The starting design is a 64-residue minibinder that lays its fourth strand alongside a strand of its target, signal peptidase I from Petrotoga sibirica, and rests its helix on the neighbouring surface.

Target sequence: MKKKKKNYINDLINLKYGKMKEIIIELGSLKLRVEGRSMEPTIQNGELINVVPPMEINIGDILLYQRRYDLLLHRVIEKEPMLCMKGDNENFQEYIDTESVIGKYNNDVENNNINKIFNISDGNYIIEFQVQNGILEKIEVYSN

Starting design: SITYIDYSGKRVTLTELSREVDDDGTVWIRYFQEIIDLETGESTTDEVYMSREMAEAKLKYYNQ

This is the structural model for those sequences.
């Protein structure tokens, strides 16, 4: 009875976000729908945004990153010695490792219209990512 | 608390508000941050969140 349920769920979340980063790199861009108001008025709740691989991170960039088990979209306000992130609509700051960055917001990139299903498995569960017209429409978890 | 002077001449003071330990044993600390411009005396405050290791790295970076 020493199996940690919470650690297993957390491992799946890490696998999910790691795969999401790989998909963004493979496709060159990916459209995602924002949930939350932390970047308002810059980025609205419900807005469809474009995310590219996180090359050349500079102060002022808006990054998609993993903080613990959450996916966040905030602005870089400090770069050295490590990244500090802040939502435009918040008075809260947090420091992150560069490795936790999944992608970079970029609304100037031309749309890809790729339709593809991606999968990743830990042996017990399969995480499926459905991309339609360059938009990540659904992420589902199945028992293997 | 942790205090250092950054490279733009500001004194930064971090006062622990709370901490938590995540599932992998990493200690995360929420700090009250006070920044004072040593030339003007102007100050700002924020809440900031970082791991113990990040706080140590920042102190080391500025206290060469």
């Amino acid at each position: 009875m020493k199996k940690k349920k919470k650690n297993y769920i957390n491992d799946l979340i890490n696998l999910k976000y790691g795969k999401m980063k790989e998909i963004i790199i493979e496709l060159g861009s990916l459209k995602l729908r924002v949930e939350g108001r932390s970047m308002e008025p810059t980025i609205q709740n419900g807005e469809l945004i474009n995310v590219v691989p996180p090359m050349e991170i500079n102060i002022g960039d808006i990054l998609l990153y993993q903080r613990r088990y959450d996916l966040l979209l905030h602005r870089v306000i400090e770069k050295e010695p490590m990244l500090c992130m802040k939502g435009d609509n918040e008075n809260f700051q947090e420091y992150i490792d560069t490795e936790s960055v999944i992608g970079k917001y970029n609304n100037d990139v031309e749309n890809n219209n790729i339709n593809k299903i991606f999968n990743i498995s830990d042996g017990n569960y399969i995480i499926e990512f459905q991309v339609q017209n360059g938009i990540l429409e659904k992420i589902e978890v199945y028992s293997n | 608390s942790i205090t250092y002077i950054d490279y733009s001449g500001k004194r930064v003071t971090l006062t622990e508000l709370s901490r938590e330990v995540d599932d992998d044993g990493t200690v995360w600390i929420r700090y009250f941050q006070e920044i004072i411009d040593l030339e003007t005396g102007e100050s700002t405050t924020d809440e900031v969140y970082m791991s113990r290791e990040m706080a140590e790295a920042k102190l080391k970076y500025y206290n060469q």

Binder Glu47 and Tyr49 pair backbone to backbone with the target at Gln93 and Tyr95, while binder Val48, Met50, Met54 and Lys58 gather around that same Tyr95. Salt bridges join binder Lys58 to target Glu78 and binder Glu20 to target Arg68.

All structures and binding effects here are computed, not measured. Each step edits the incumbent, the best design so far. Residues belong to the binder unless marked as the target's.

## Step 1

Q: What do methionine in place of Asp23 and tryptophan in place of Met54 do?

A: The calculation strongly disfavors them and finds no reliable pose. Asp23 hydrogen-bonds to target Asn10, and Met54 nestles against target Met82, Tyr95 and Ile96. Losing that bond or crowding that patch could be responsible.

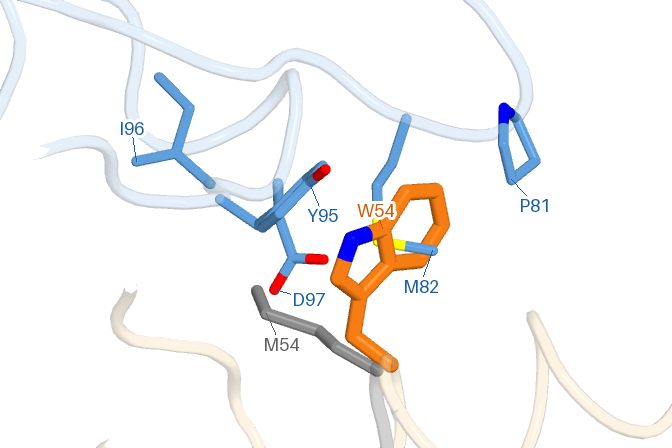
Tryptophan in place of Met54, overlaid on the incumbent's pose near target Met82 and Tyr95 (old side chain gray, new orange, target residues blue). The close-ups each come from a single predicted structure, whose polar contacts are dashed; the description keeps to bonds found in a majority of the models.

## Step 2

Q: What about glutamate in place of both Asp23 and Met54?

A: This is heavily disfavored, with no dependable placement. Position 23 keeps its charge, so suspicion falls on putting a carboxylate against Met54's greasy patch, though neither edit is isolated.

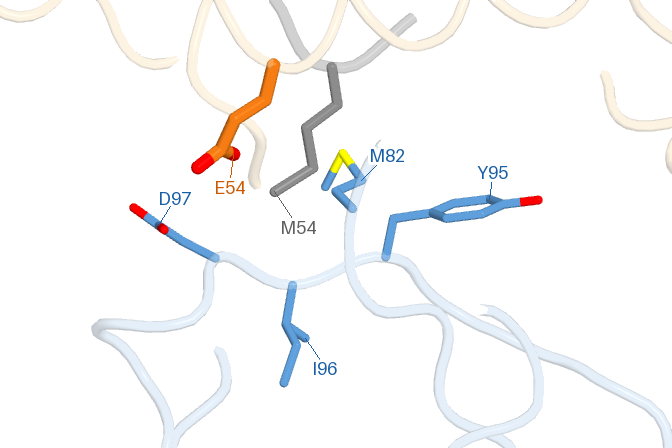
Glutamate in place of Met54, near target Met82, Tyr95 and Ile96.

## Step 3

Q: How do threonine in place of Tyr49 and phenylalanine in place of Lys58 fare?

A: They are strongly disfavored, and the docking becomes uncertain. Tyr49 lies against target Arg67, Phe92 and Glu94, a surface threonine is probably too short to cover. Phenylalanine also cannot reproduce Lys58's salt bridge.

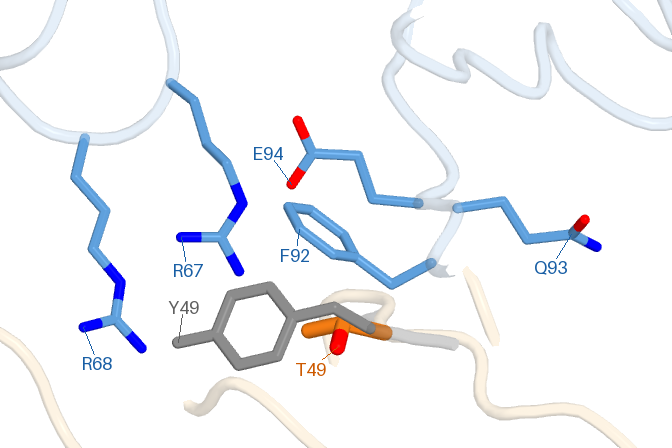
Threonine in place of Tyr49, near target Arg67, Phe92 and Glu94.

## Step 4

Q: What follows from phenylalanine in place of Tyr62?

A: The edit is disfavored, leaving the pose in doubt. Only a hydroxyl is removed, and Tyr62 merely grazes target Glu78, Glu80 and Pro81, so the contacts explain little.

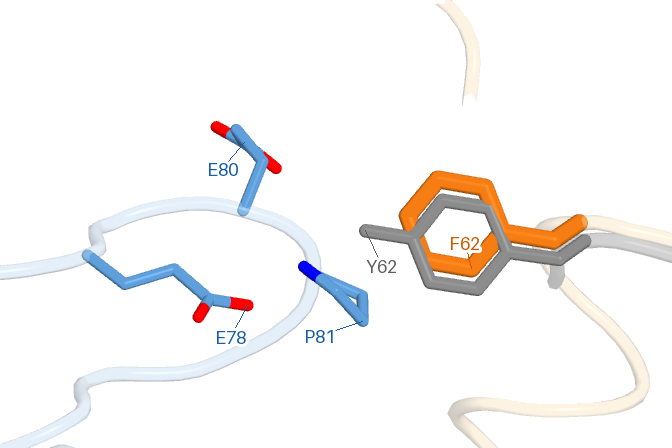
Phenylalanine in place of Tyr62, near target Glu78, Glu80 and Pro81.

## Step 5

Q: What about histidine in place of Tyr49 and phenylalanine in place of Met50?

A: The calculation sharply disfavors the pair and cannot settle the complex. Histidine may lose Tyr49's packing and hydrogen bond with target Arg67, while a rigid ring may fit target Tyr95 less well than flexible Met50.

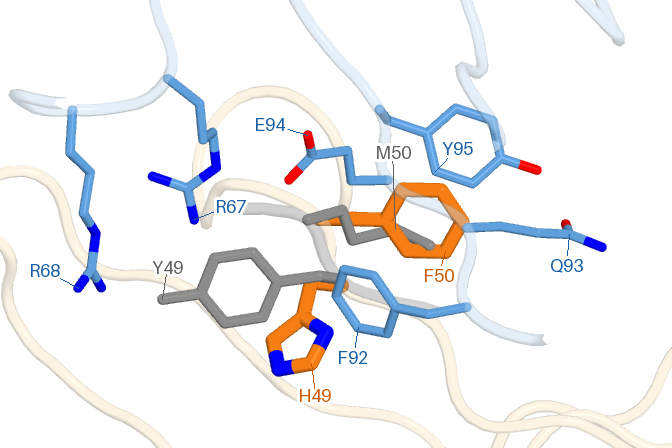
Histidine in place of Tyr49 and phenylalanine in place of Met50, overlaid on the incumbent's pose near target Arg67 and Tyr95.

## Step 6

Q: How do isoleucine in place of Glu20 and histidine in place of Lys58 fare?

A: They are heavily disfavored, with no trustworthy pose. Giving up the charged partners of both target Arg68 and target Glu78 is a plausible cause.

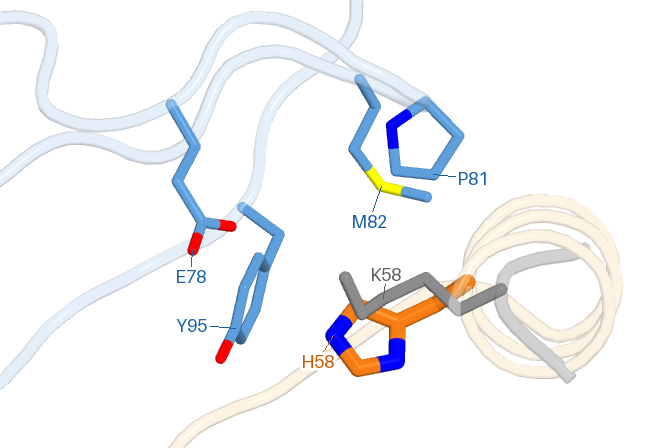
Histidine in place of Lys58, near target Glu78 and Tyr95.

## Step 7

Q: What does phenylalanine in place of Lys58 do alone?

A: It is strongly disfavored, and placement is again unreliable. Lysine lays its hydrocarbon stem against target Pro81 and Tyr95 and offers its charge to target Glu78. The site appears to want that combination, which phenylalanine lacks.

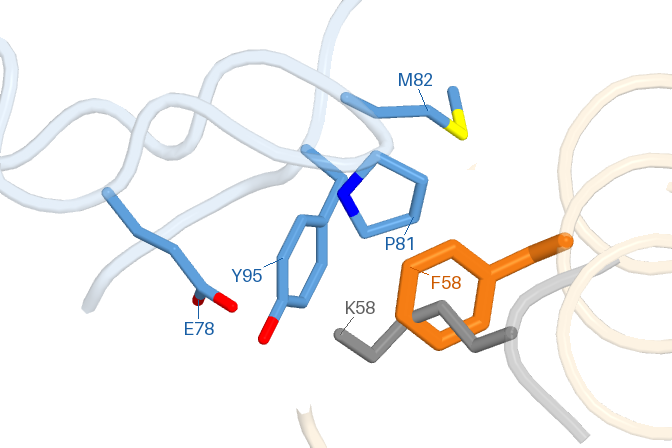
Phenylalanine in place of Lys58, near target Glu78, Pro81 and Tyr95.

## Step 8

Q: What about glutamate in place of Met54 with phenylalanine in place of Tyr62?

A: The combination is greatly disfavored and yields no convincing complex. It fares worse than Phe62 alone, suggesting that charge suits the patch at target Met82, Tyr95 and Ile96 poorly.

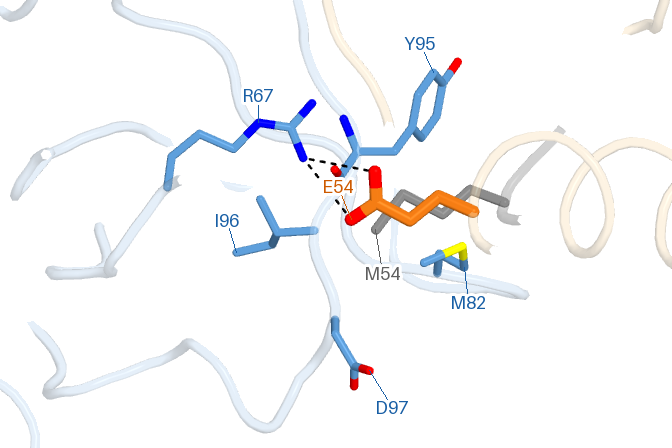
Glutamate in place of Met54, near target Met82, Ile96 and Asp97.

## Step 9

Q: What follows from tyrosine in place of Glu20 and isoleucine in place of Val48?

A: The calculation strongly disfavors them, leaving the pose unresolved. Tyrosine cannot form the salt bridge to target Arg68, and isoleucine may crowd Val48's seat on target Gln93 and Tyr95.

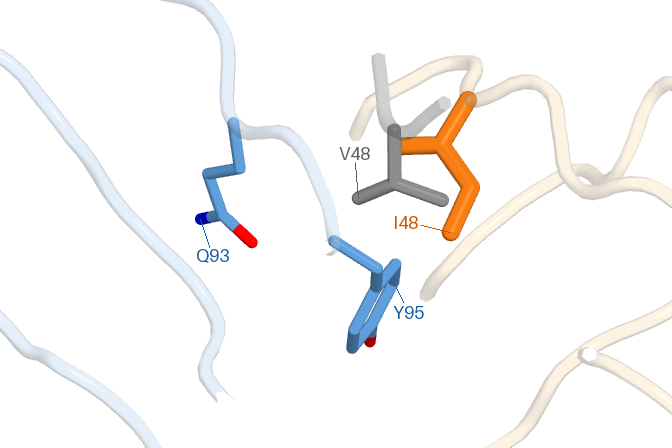
Isoleucine in place of Val48, near target Gln93 and Tyr95.

## Step 10

Q: How does serine in place of Asp46 fare?

A: It is favored and enters the incumbent. Aspartate hydrogen-bonds to and rests against target Gln93, whereas serine only brushes target Asn91 and Gln93. Shedding a negative charge may help, but the contacts do not explain the gain.

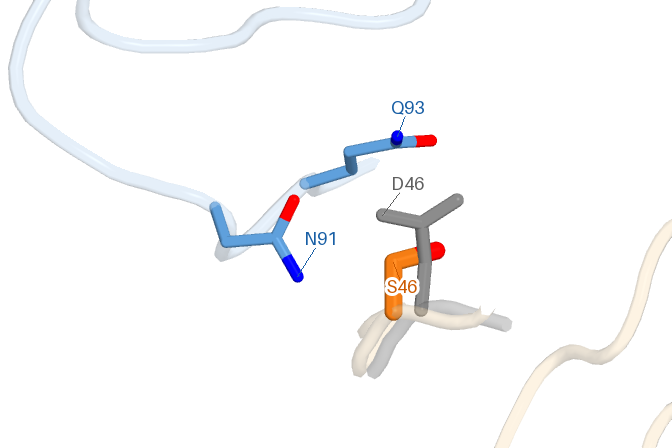
Serine in place of Asp46, near target Asn91 and Gln93.

## Step 11

Q: What about leucine in place of Ala55 and valine in place of Gln64?

A: The calculation favors the pair, and both carry forward. Neither position steadily touches the target, before or after. Elsewhere, Ser46 settles against target Gln93 and Trp28 leaves target Arg67, so the benefit is presumably indirect.

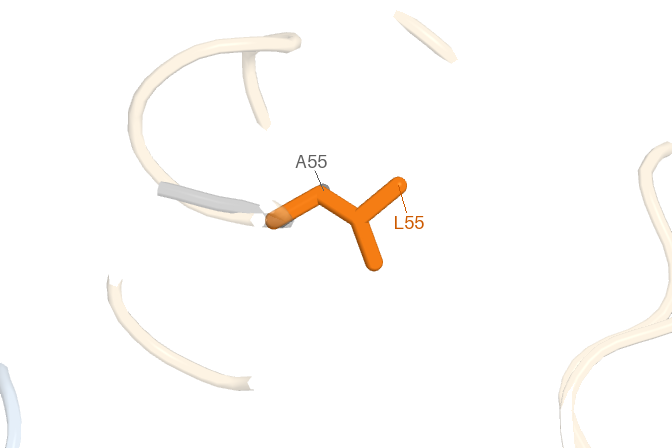
Leucine in place of Ala55, with no target residue near enough to draw.

## Step 12

Q: What do phenylalanine in place of Thr45 and tryptophan in place of Tyr49 do?

A: They are strongly disfavored. Tryptophan keeps the backbone pairing and contact with target Arg67 and Glu94, but loses target Phe92. Position 45 no longer skims target Asn91, and Ser46 loses its packing against target Gln93. Either bulky ring might unsettle the strand.

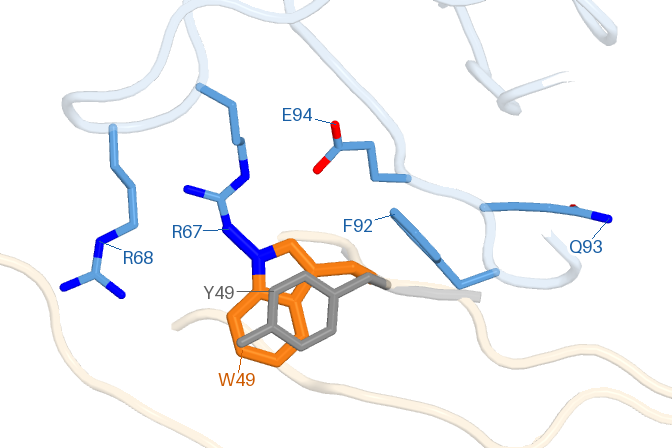
Tryptophan in place of Tyr49, near target Arg67, Phe92 and Glu94.

## Step 13

Q: What follows from lysine in place of Ser46?

A: It is heavily disfavored, with no credible docking. The incumbent's serine now hydrogen-bonds to target Gln93. Since it outperforms both aspartate and lysine, this position seems to prefer something small and neutral.

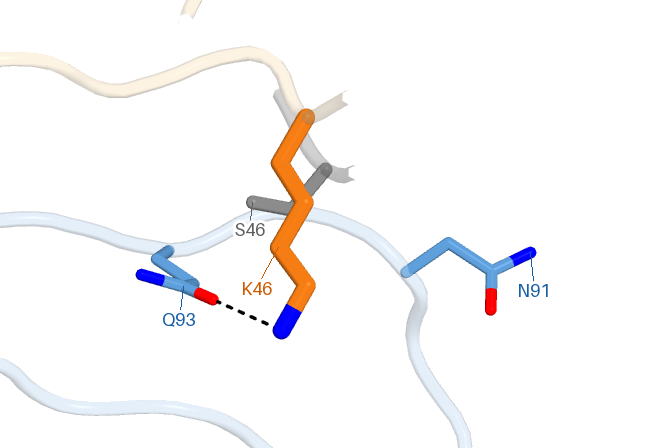
Lysine in place of Ser46, near target Asn91 and Gln93.

## Step 14

Q: How does asparagine in place of Glu20 fare?

A: The calculation is about indifferent, so Glu20 stays. The salt bridge to target Arg68 fades to a glancing contact, while Trp28 regains target Arg67. That bridge looks dispensable here, hinting that the accompanying edits matter in steps 6 and 9.

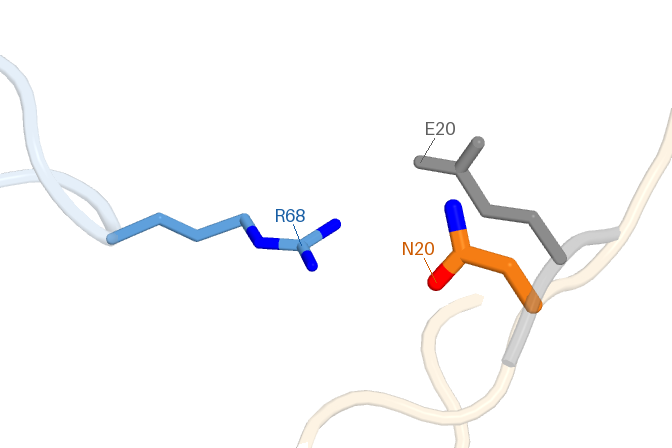
Asparagine in place of Glu20, near target Arg68.

## Step 15

Q: What about proline in place of Tyr7 and arginine in place of Tyr49?

A: Together they are favored, and both join the incumbent. Arginine preserves the backbone pairing and the packing against target Arg67, Phe92 and Glu94, adding a salt bridge to the last. Asp23 gains a hydrogen bond to target Tyr69, Glu47 pairs its backbone with target Asn91, and Met54 reaches target Asp97. Position 7 has no steady contact either way, making arginine the likelier contributor, though it is not tested alone.

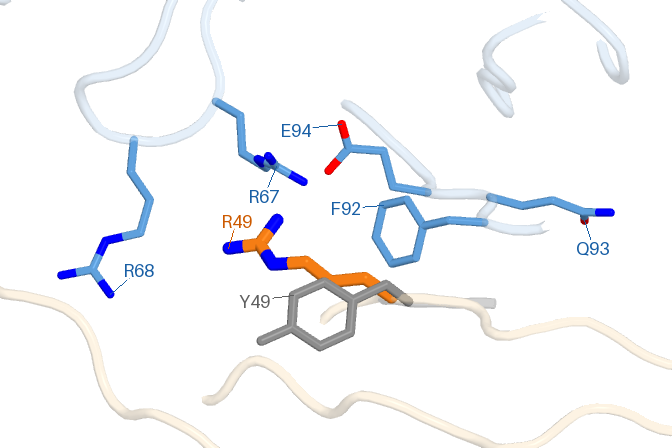
Arginine in place of Tyr49, near target Arg67, Phe92 and Glu94.

## Step 16

Q: What does glutamate in place of Ile36 do?

A: It is neither favored nor disfavored, and Ile36 remains. Neither side chain on this third strand steadily meets the target, which probably explains the tolerance.

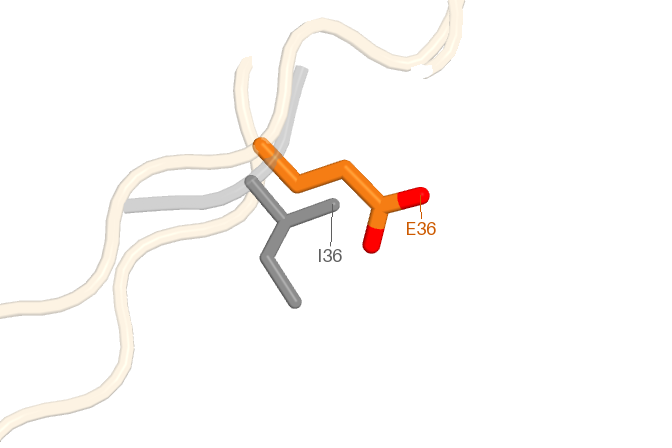
Glutamate in place of Ile36, with no target residue near enough to draw.

## Step 17

Q: How do asparagine in place of Gln33 and tyrosine in place of Glu47 fare?

A: They come out about level, and the incumbent stands. Position 33 still only grazes target Gln93. Tyr47 loses packing against target Phe92 but keeps the backbone bonds to target Asn91 and Gln93, suggesting that the backbone matters most here.

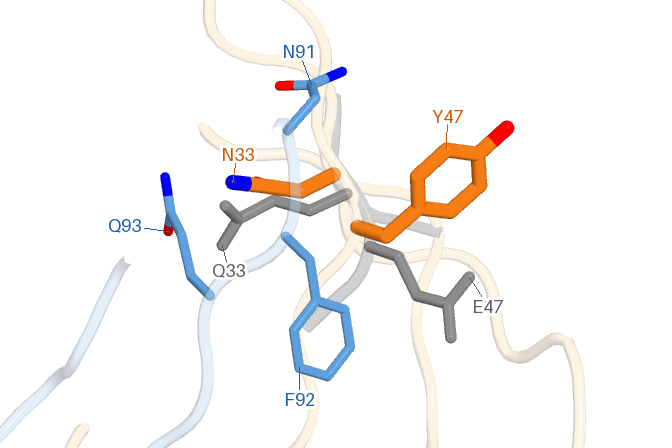
Tyrosine in place of Glu47 and asparagine in place of Gln33, near target Asn91, Phe92 and Gln93.

## What the target wants

The best design, strongly favored over the start and with a confidently predicted interface, carries Pro7, Ser46, Arg49, Leu55 and Val64.

Final design: SITYIDPSGKRVTLTELSREVDDDGTVWIRYFQEIIDLETGESTTSEVRMSREMLEAKLKYYNV

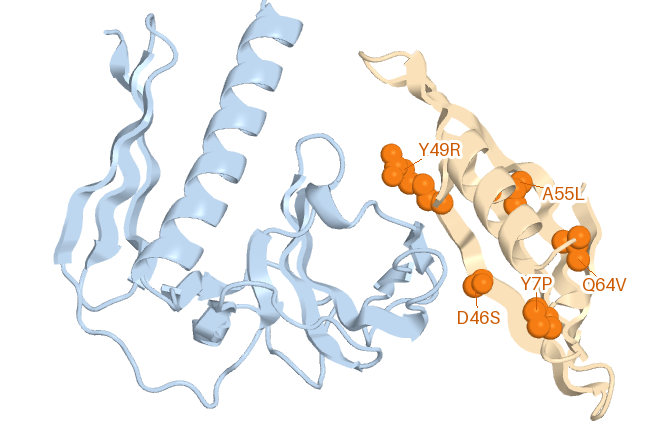
The final complex, with the target pale blue, the binder pale orange and side chains that differ from the start as orange spheres.

The predictions favor a strand whose positions 47 and 49 pair with the target backbone at Asn91, Gln93 and Tyr95. Along it they prefer small, neutral serine at 46 and, at 49, a side chain spanning target Arg67, Phe92 and Glu94: tyrosine serves, and arginine adds a salt bridge. Around target Tyr95 they favor keeping nonpolar Val48, Met50 and Met54, with Lys58 reaching target Glu78. Positions 20, 33 and 36 and the side chain at 47 show some latitude.

The clearest things to avoid are lysine at 46 and phenylalanine at 58 or 62. Paired edits also argue, less directly, against charge or extra bulk at 54 and against threonine, histidine or tryptophan at 49.